User: A tyrosine on a strand of this bacterial PPC domain-containing protein lies where a nanobody's CDR1 and CDR3 loops meet. How does the nanobody sit around it?

Target: MKDFKKFKNFYILKISRGEKINETIANFCKKEAKKGGFFIGIGAVENATLAHYKVANKKYSEKKIRKPLELTNLTGNVCFSGKEIIVHSHATLADSNLKTIAGHLVEAKVSGACEIIFIPFNQKIEKVYDKITGLKLMKF

Starting nanobody: EVQLQASGGGLVQAGGSLRLSCAASRSLSSFNSMGWYRQAPGKQRELVASITRDGSTDYPDSVKGRFAISRDNAENTVYLQMNSLKPEDTAVYYCNTLLLNIIVFWGQGTQVTVSS

Predicted starting complex, target first:
């Protein structure tokens, strides 16, 4: 990814049509040696996969939506587990009838544009396994 | 739903080798990463080896150079090759995966015992 602008305390990222959202954010953090951060974005996507996780029984479901959708909200963070970069994001998507579907964003391909404000952390935050939830959660 | 089946543990003499296997119920490419952990009696579970989707590996100093993690995408199986085994490597070994960047699934443990 090369399409970004640095401001004093944040970045604006532009994810080009055809690129994958979570993958591109992870690559930005790797290339620019970022210690992680928080991000919010908007755009248009296709081939989105959303998921939902039930903590009570530790089961999940996924849904792939091939058609183009408005990305009306993208919210997430980038943290670490050892050397592994962890992008965790949720999305709200809307179809041509303005009906919404939302969930954990597995991935989506940008169909129009995707514009993100990225607020970098000044130190890495570790995510560690939590036995109660079955999830890797931020550890302070 | 993810199920992991770890196998290959056993009794081995110091200096020997073992290869552990972890068969997954779905394609390995669907996971962000896979790892091997171990837990000795009275100790916390600790990372032994990890491999990310892109093939990057990580090892603690205690096993670096002796253990190697690898995978076979066609067989949906992750391996841990353990060489130059020492009595302190005695532990129950577990494999795990990270899915959707946040969900961790564990396999059942396989016992490795290294005798002098």
């Amino acid at each position: 990814m090369k399409d970004f602008k640095k401001f004093k305390n944040f970045y604006i990222l532009k994810i080009s049509r055809g690129e994958k959202i979570n993958e591109t954010i992870a690559n930005f953090c790797k290339k620019e040696a970022k210690k992680g951060g928080f991000f919010i974005g908007i755009g248009a996507v296709e081939n989105a996969t959303l998921a939902h996780y039930k903590v009570a029984n530790k089961k999940y479901s996924e849904k792939k939506i091939r058609k183009p959708l408005e990305l009306t909200n993208l919210t997430g963070n980038v943290c670490f587990s050892g050397k592994e970069i962890i992008v965790h994001s949720h999305a709200t998507l809307a179809d041509s009838n303005l009906k919404t579907i939302a969930g954990h964003l597995v991935e989506a391909k940008v169909s129009g544009a995707c514009e993100i404000i990225f607020i970098p952390f000044n130190q890495k935050i570790e995510k560690v396994y939590d036995k109660i939830t079955g999830l890797k959660l931020m550890k302070f | 739903e993810v199920q992991l089946q770890a196998s290959g543990g056993g009794l081995v003499q110091a200096g020997g080798s073992l290869r552990l296997s972890c068969a997954a119920s779905r394609s390995l490419s669907s996971f962000n990463s896979m790892g091997w952990y171990r837990q000795a009696p009275g100790k916390q579970r600790e990372l032994v080896a990890s491999i990310t989707r892109d093939g990057s590996t990580d090892y603690p100093d205690s096993v670096k150079g002796r253990f190697a993690i690898s995978r076979d995408n066609a067989e949906n199986t992750v391996y841990l090759q353990m060489n130059s085994l020492k009595p302190e490597d005695t532990a129950v070994y577990y494999c795990n995966t990270l899915l959707l960047n946040i969900i961790v699934f564990w396999g059942q443990g396989t016992q490795v015992t290294v005798s002098s």

Model: That is target Tyr60, numbering each chain sequentially rather than by antibody convention. Binder Arg26 hydrogen-bonds to it, while CDR3 rests against it and bonds to nearby strands. All structures and binding effects here are a prediction model's presumably reasonable guesses, not measurements.

User: What does the first step, binder Asn101 to His in CDR3, do?

Model: Predicted binding is weaker. Histidine still touches target Val87 but loses asparagine's hydrogen bond to that residue's backbone, which probably explains the drop.

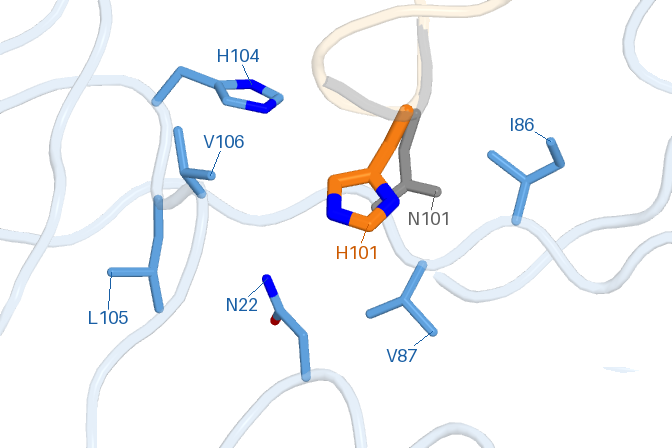
Asn101 to His near target Val87, with the old side chain gray, the new one orange and target residues blue. Each close-up shows one of several predicted models, with close polar atoms joined by dashes; the text follows the consensus of the predictions, so the two can differ.

User: And Ile102 to Gln, next along the loop?

Model: Computed binding is about unchanged, so the starting design remains the current lead. Isoleucine lies against target His88 and Leu135. Glutamine leaves Leu135 and hydrogen-bonds to target His88 and His104, apparently an even trade of nonpolar for polar contact.

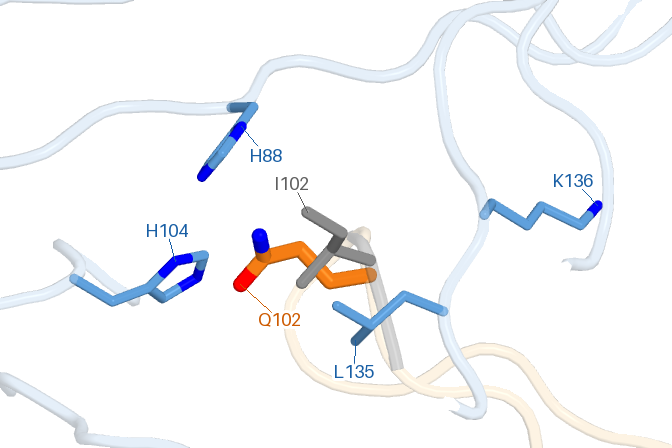
Ile102 to Gln among target His88, His104 and Leu135.

User: What about Arg26 to Phe in CDR1?

Model: The calculation strongly disfavors it. Phenylalanine cannot replace arginine's hydrogen bond to target Tyr60. That may matter, but the binder is no longer placed reliably, so its new contacts are unknown.

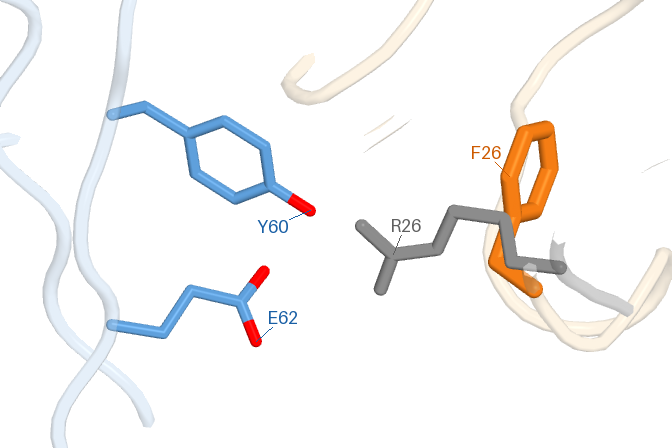
Arg26 to Phe beside target Tyr60 and Glu62.

User: Suppose Arg26 to Ile comes with Val104 to Tyr in CDR3?

Model: Computed binding goes down sharply. Isoleucine also lacks a group to bond with target Tyr60, and tyrosine adds bulk where valine meets target Tyr129 and Lys136. The binding geometry is uncertain, and neither substitution can be singled out.

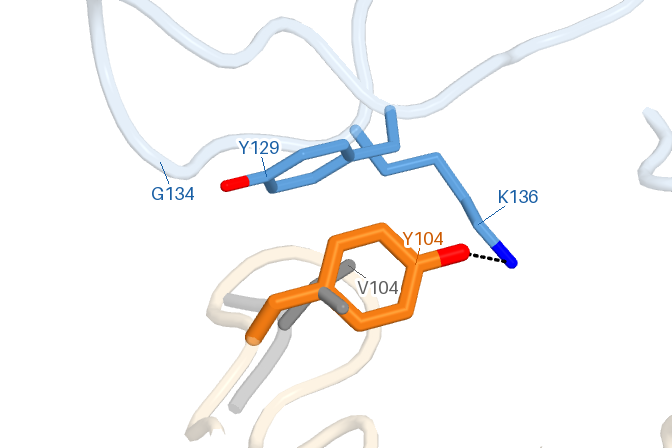
Val104 to Tyr with target Tyr129, Gly134 and Lys136.

User: What does Ile102 to Phe do?

Model: The predicted effect is roughly neutral, and it is not kept. The ring retains target Leu135 and exchanges target His88 for Tyr53 and His104, while binder Leu100 stops packing against His104. Gains and losses appear to cancel.

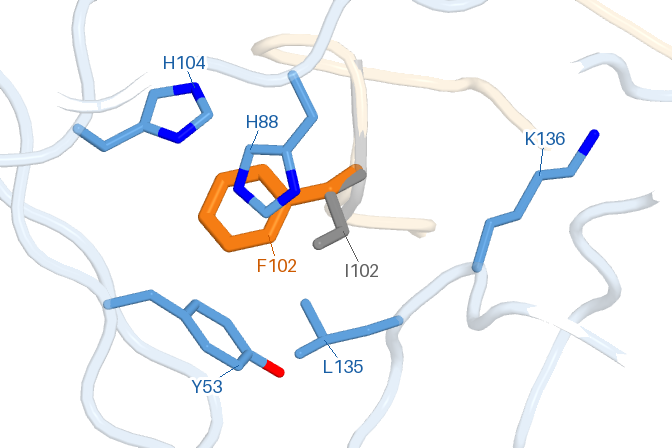
Ile102 to Phe among target Tyr53, His88, His104 and Leu135.

User: How does Leu100 to Phe in CDR3 fare?

Model: Predicted binding is stronger, and this becomes the current lead. Leucine rests on target Tyr60, His104 and Val106. Phenylalanine trades the His104 packing for target Ala51 and Glu62, while the backbone bond to His104 persists. Binder Arg26 also gains a salt bridge to Glu62. The broad ring seems to cover this strand surface better.

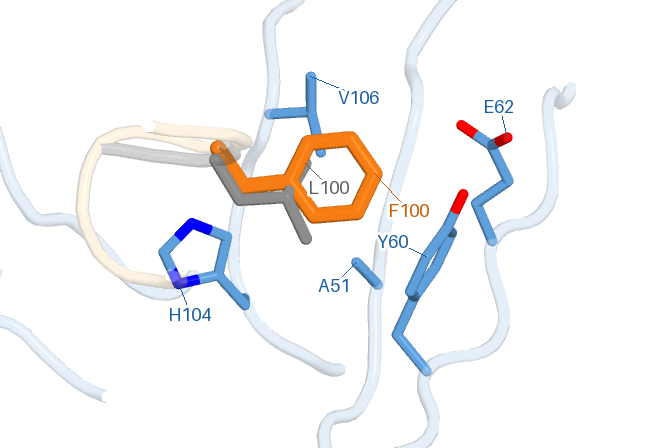
Leu100 to Phe with target Ala51, Tyr60, Glu62 and Val106.

User: What happens with Ile102 to Leu?

Model: Computed binding goes up, and the substitution joins the current lead. Leucine keeps target His88, Leu135 and the backbone bond with Lys136, and adds target His104. Moving the branch outward plausibly lets it span both histidines and Leu135, which isoleucine, glutamine and phenylalanine do not.

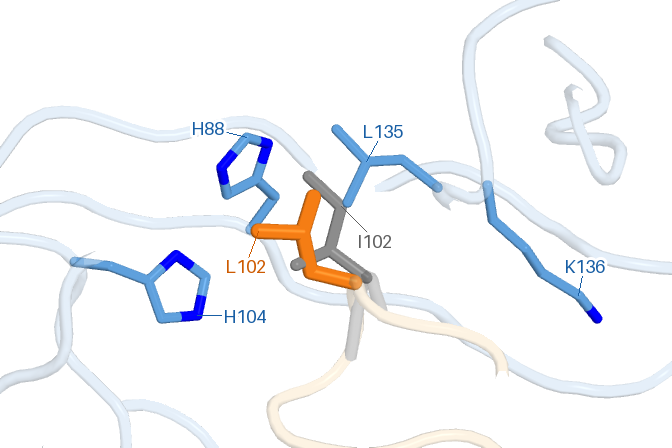
Ile102 to Leu among target His88, His104 and Leu135.

User: And Leu99 to Asn in CDR3?

Model: The predicted effect is strongly negative. Leucine leans on target Tyr60, whereas asparagine finds no lasting partner. Binder Phe100 also loses target Glu62, and binder Asn101 loses target Ile86, suggesting that the hydrophobic leucine helps seat the loop.

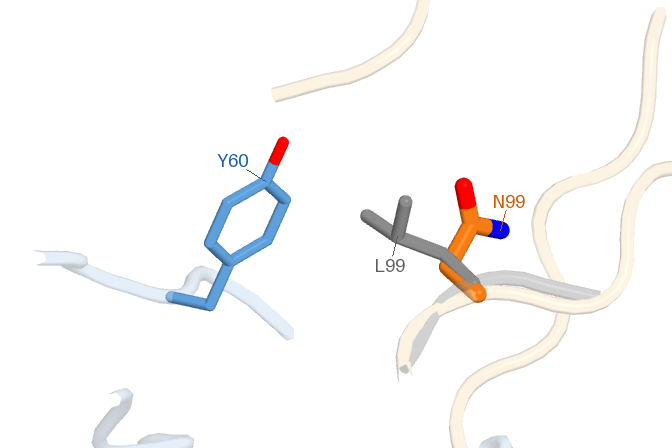
Leu99 to Asn beside target Tyr60.

User: What does Asn101 to Phe do?

Model: It is disfavored by the calculation. The ring keeps contact with target Ile86 and Val87 but, like histidine, forfeits the bond to Val87's backbone. Binder Phe100 gains target His104, while binder Leu102 loses target His88. The missing hydrogen bond is the likely common cause.

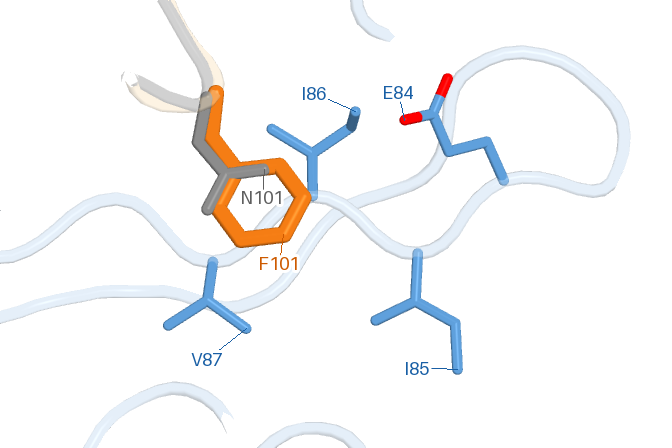
Asn101 to Phe near target Ile86 and Val87.

User: How about Asp54 to Asn in CDR2 together with Phe100 to Trp?

Model: Predicted binding is weaker. Neutral asparagine gives up aspartate's salt bridge to target Lys30. Tryptophan keeps phenylalanine's partners, but binder Ile103 loses target Tyr60. Lost charge, added bulk or both could be responsible.

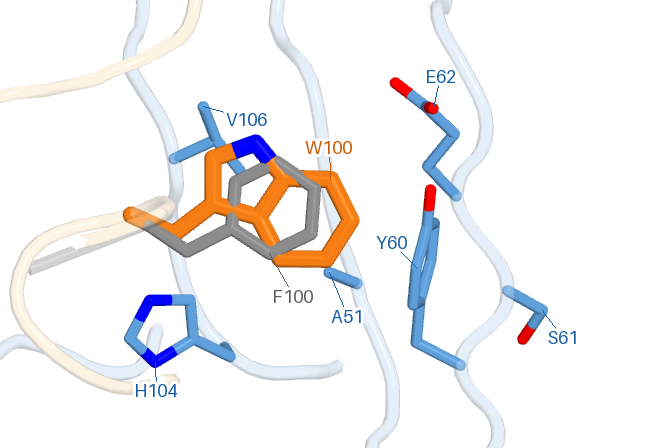
Phe100 to Trp with target Ala51, Tyr60, Glu62 and Val106.

User: And Thr52 to Leu in CDR2 with Leu98 to Phe in CDR3?

Model: The predicted effect is positive, and both enter the current lead. Leucine touches target Glu84, as threonine does. Phenylalanine keeps target Lys136 and extends to target Glu84 and Ile86. That wider coverage may help, though this step isolates neither substitution.

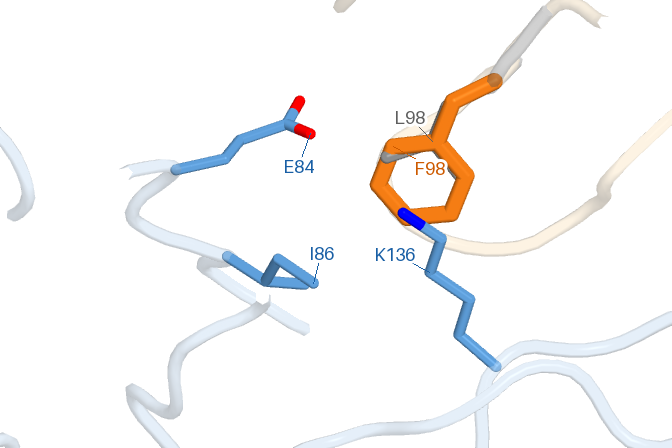
Leu98 to Phe with target Glu84, Ile86 and Lys136.

User: What about Val104 to Phe?

Model: Predicted binding is far weaker. Both residues lie against target Tyr129 and Lys136 and share a backbone bond with target Gly134, so the contacts do not explain it. The ring may simply fit poorly.

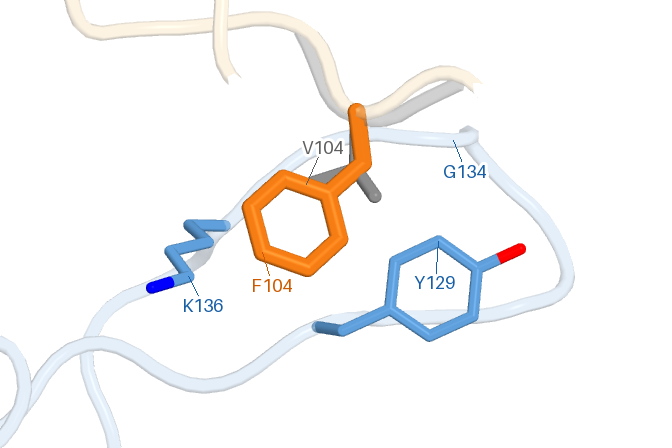
Val104 to Phe with target Tyr129, Gly134 and Lys136.

User: What do Asn32 to Ile in CDR1 and Ile103 to Asn in CDR3 do together?

Model: The calculation strongly disfavors the pair. Binder Asn32 only grazes target Glu84, whereas Ile103 sits against target Tyr53 and Tyr60. A polar amide may suit those rings poorly, but the variant has no dependable placement and the effects cannot be separated.

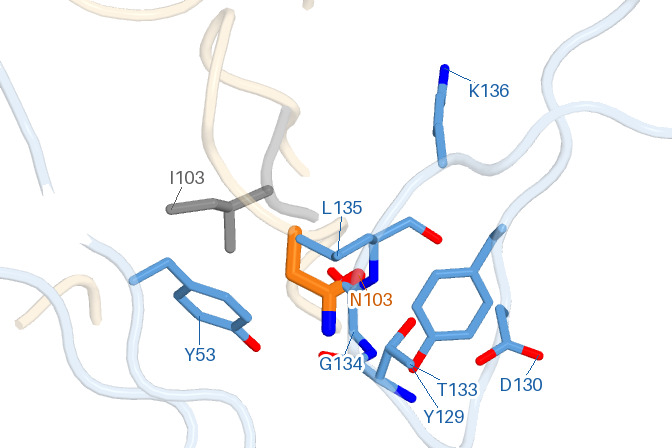
Ile103 to Asn, overlaid on the earlier design's pose, near target Tyr53 and Leu135.

User: How does Phe105 to Trp in CDR3 fare?

Model: Computed binding goes down. Either ring meets target Tyr60, but with tryptophan, binder Glu1 and Val2 engage that tyrosine and binder Arg26 loses its bond to it. Target Lys83 gains binder Leu52 but loses its salt bridge with binder Asp58. The larger ring seems to shift the interface at the expense of these polar links.

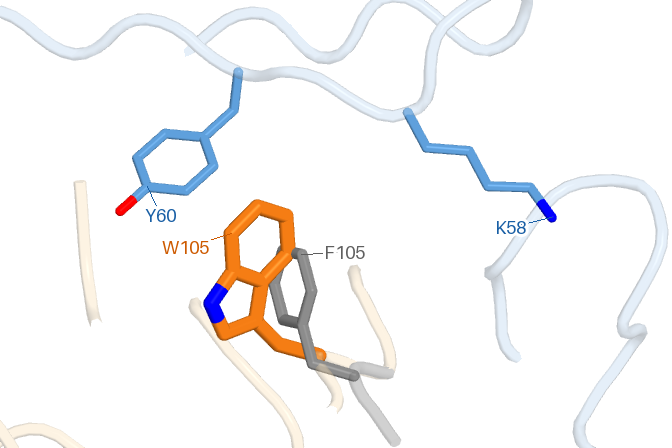
Phe105 to Trp beside target Lys58 and Tyr60.

User: What follows from Asp58 to Asn in CDR2?

Model: Computed binding holds about level, and the current lead stays. Packing and a salt bridge with target Lys83 both disappear, so that pairing probably contributes little.

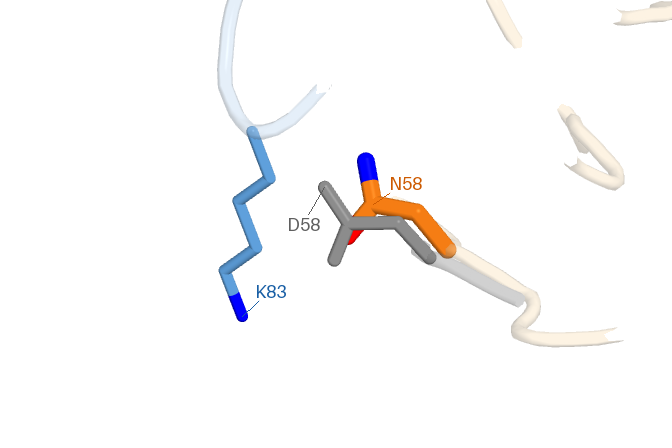
Asp58 to Asn beside target Lys83.

User: And Val104 to Gln?

Model: The predicted effect is negative. Glutamine retains target Tyr129 and the bond with target Gly134 but loses target Lys136. Together with the aromatic variants, this suggests a preference for compact, strand-friendly valine.

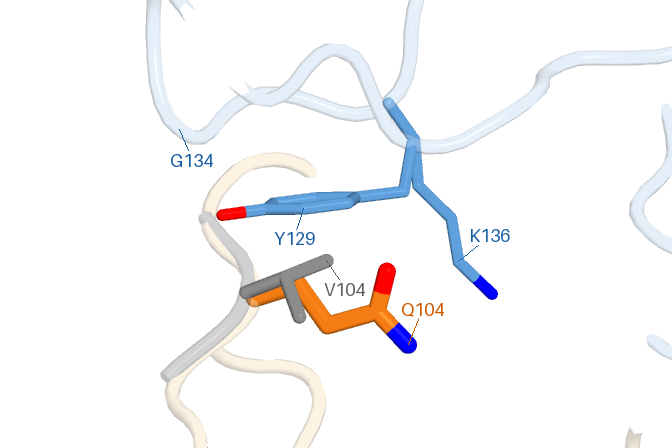
Val104 to Gln with target Tyr129, Gly134 and Lys136.

User: What about Ser33 to Ala in CDR1?

Model: Predicted binding is weaker. Serine hydrogen-bonds to target Glu84, which alanine hardly reaches, so the missing hydroxyl is the likely cost.

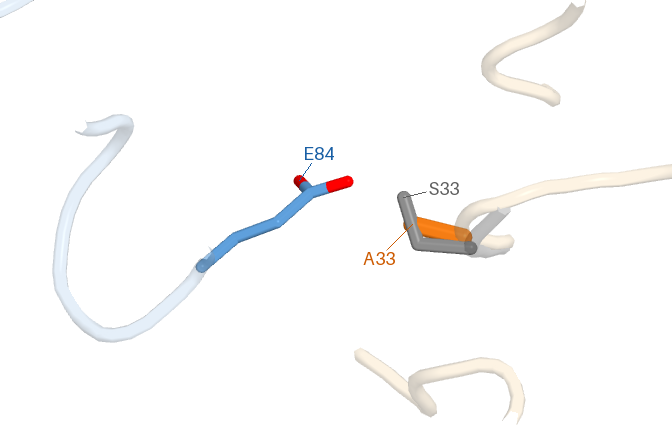
Ser33 to Ala beside target Glu84.

User: Which design comes out best, and what does this target want?

Model: The best carries Thr52 to Leu, Leu98 to Phe, Leu100 to Phe and Ile102 to Leu. Its interface is confidently modelled, and predicted binding is far stronger than at the start.

Final nanobody: EVQLQASGGGLVQAGGSLRLSCAASRSLSSFNSMGWYRQAPGKQRELVASILRDGSTDYPDSVKGRFAISRDNAENTVYLQMNSLKPEDTAVYYCNTFLFNLIVFWGQGTQVTVSS

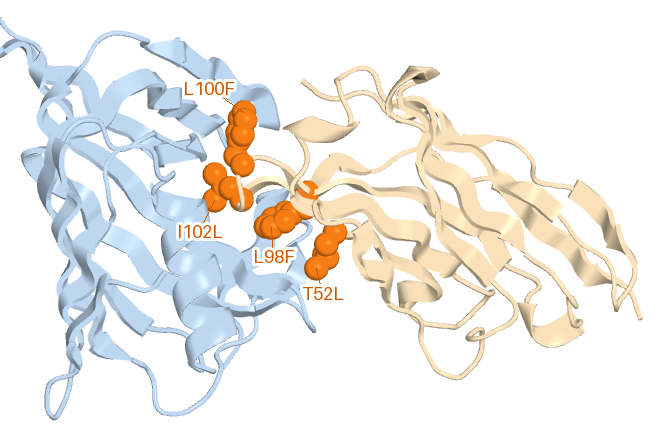
The final complex, with the target pale blue, the binder pale orange and side chains that differ from the start as orange spheres.

The predictions favor a largely hydrophobic CDR3 over target Tyr60 and its neighboring strands, held by backbone hydrogen bonds. On the binder, that means leucine at 99 and 102, phenylalanine at 100 and 105, compact valine at 104, probably isoleucine at 103, and Phe98 together with Leu52. They also favor specific polar partners: binder Arg26 for target Tyr60 and Glu62, Ser33 for target Glu84, and Asn101 for the backbone of target Val87. They disfavor removing those polar groups, putting asparagine at 99, or enlarging the side chains at 104 and 105.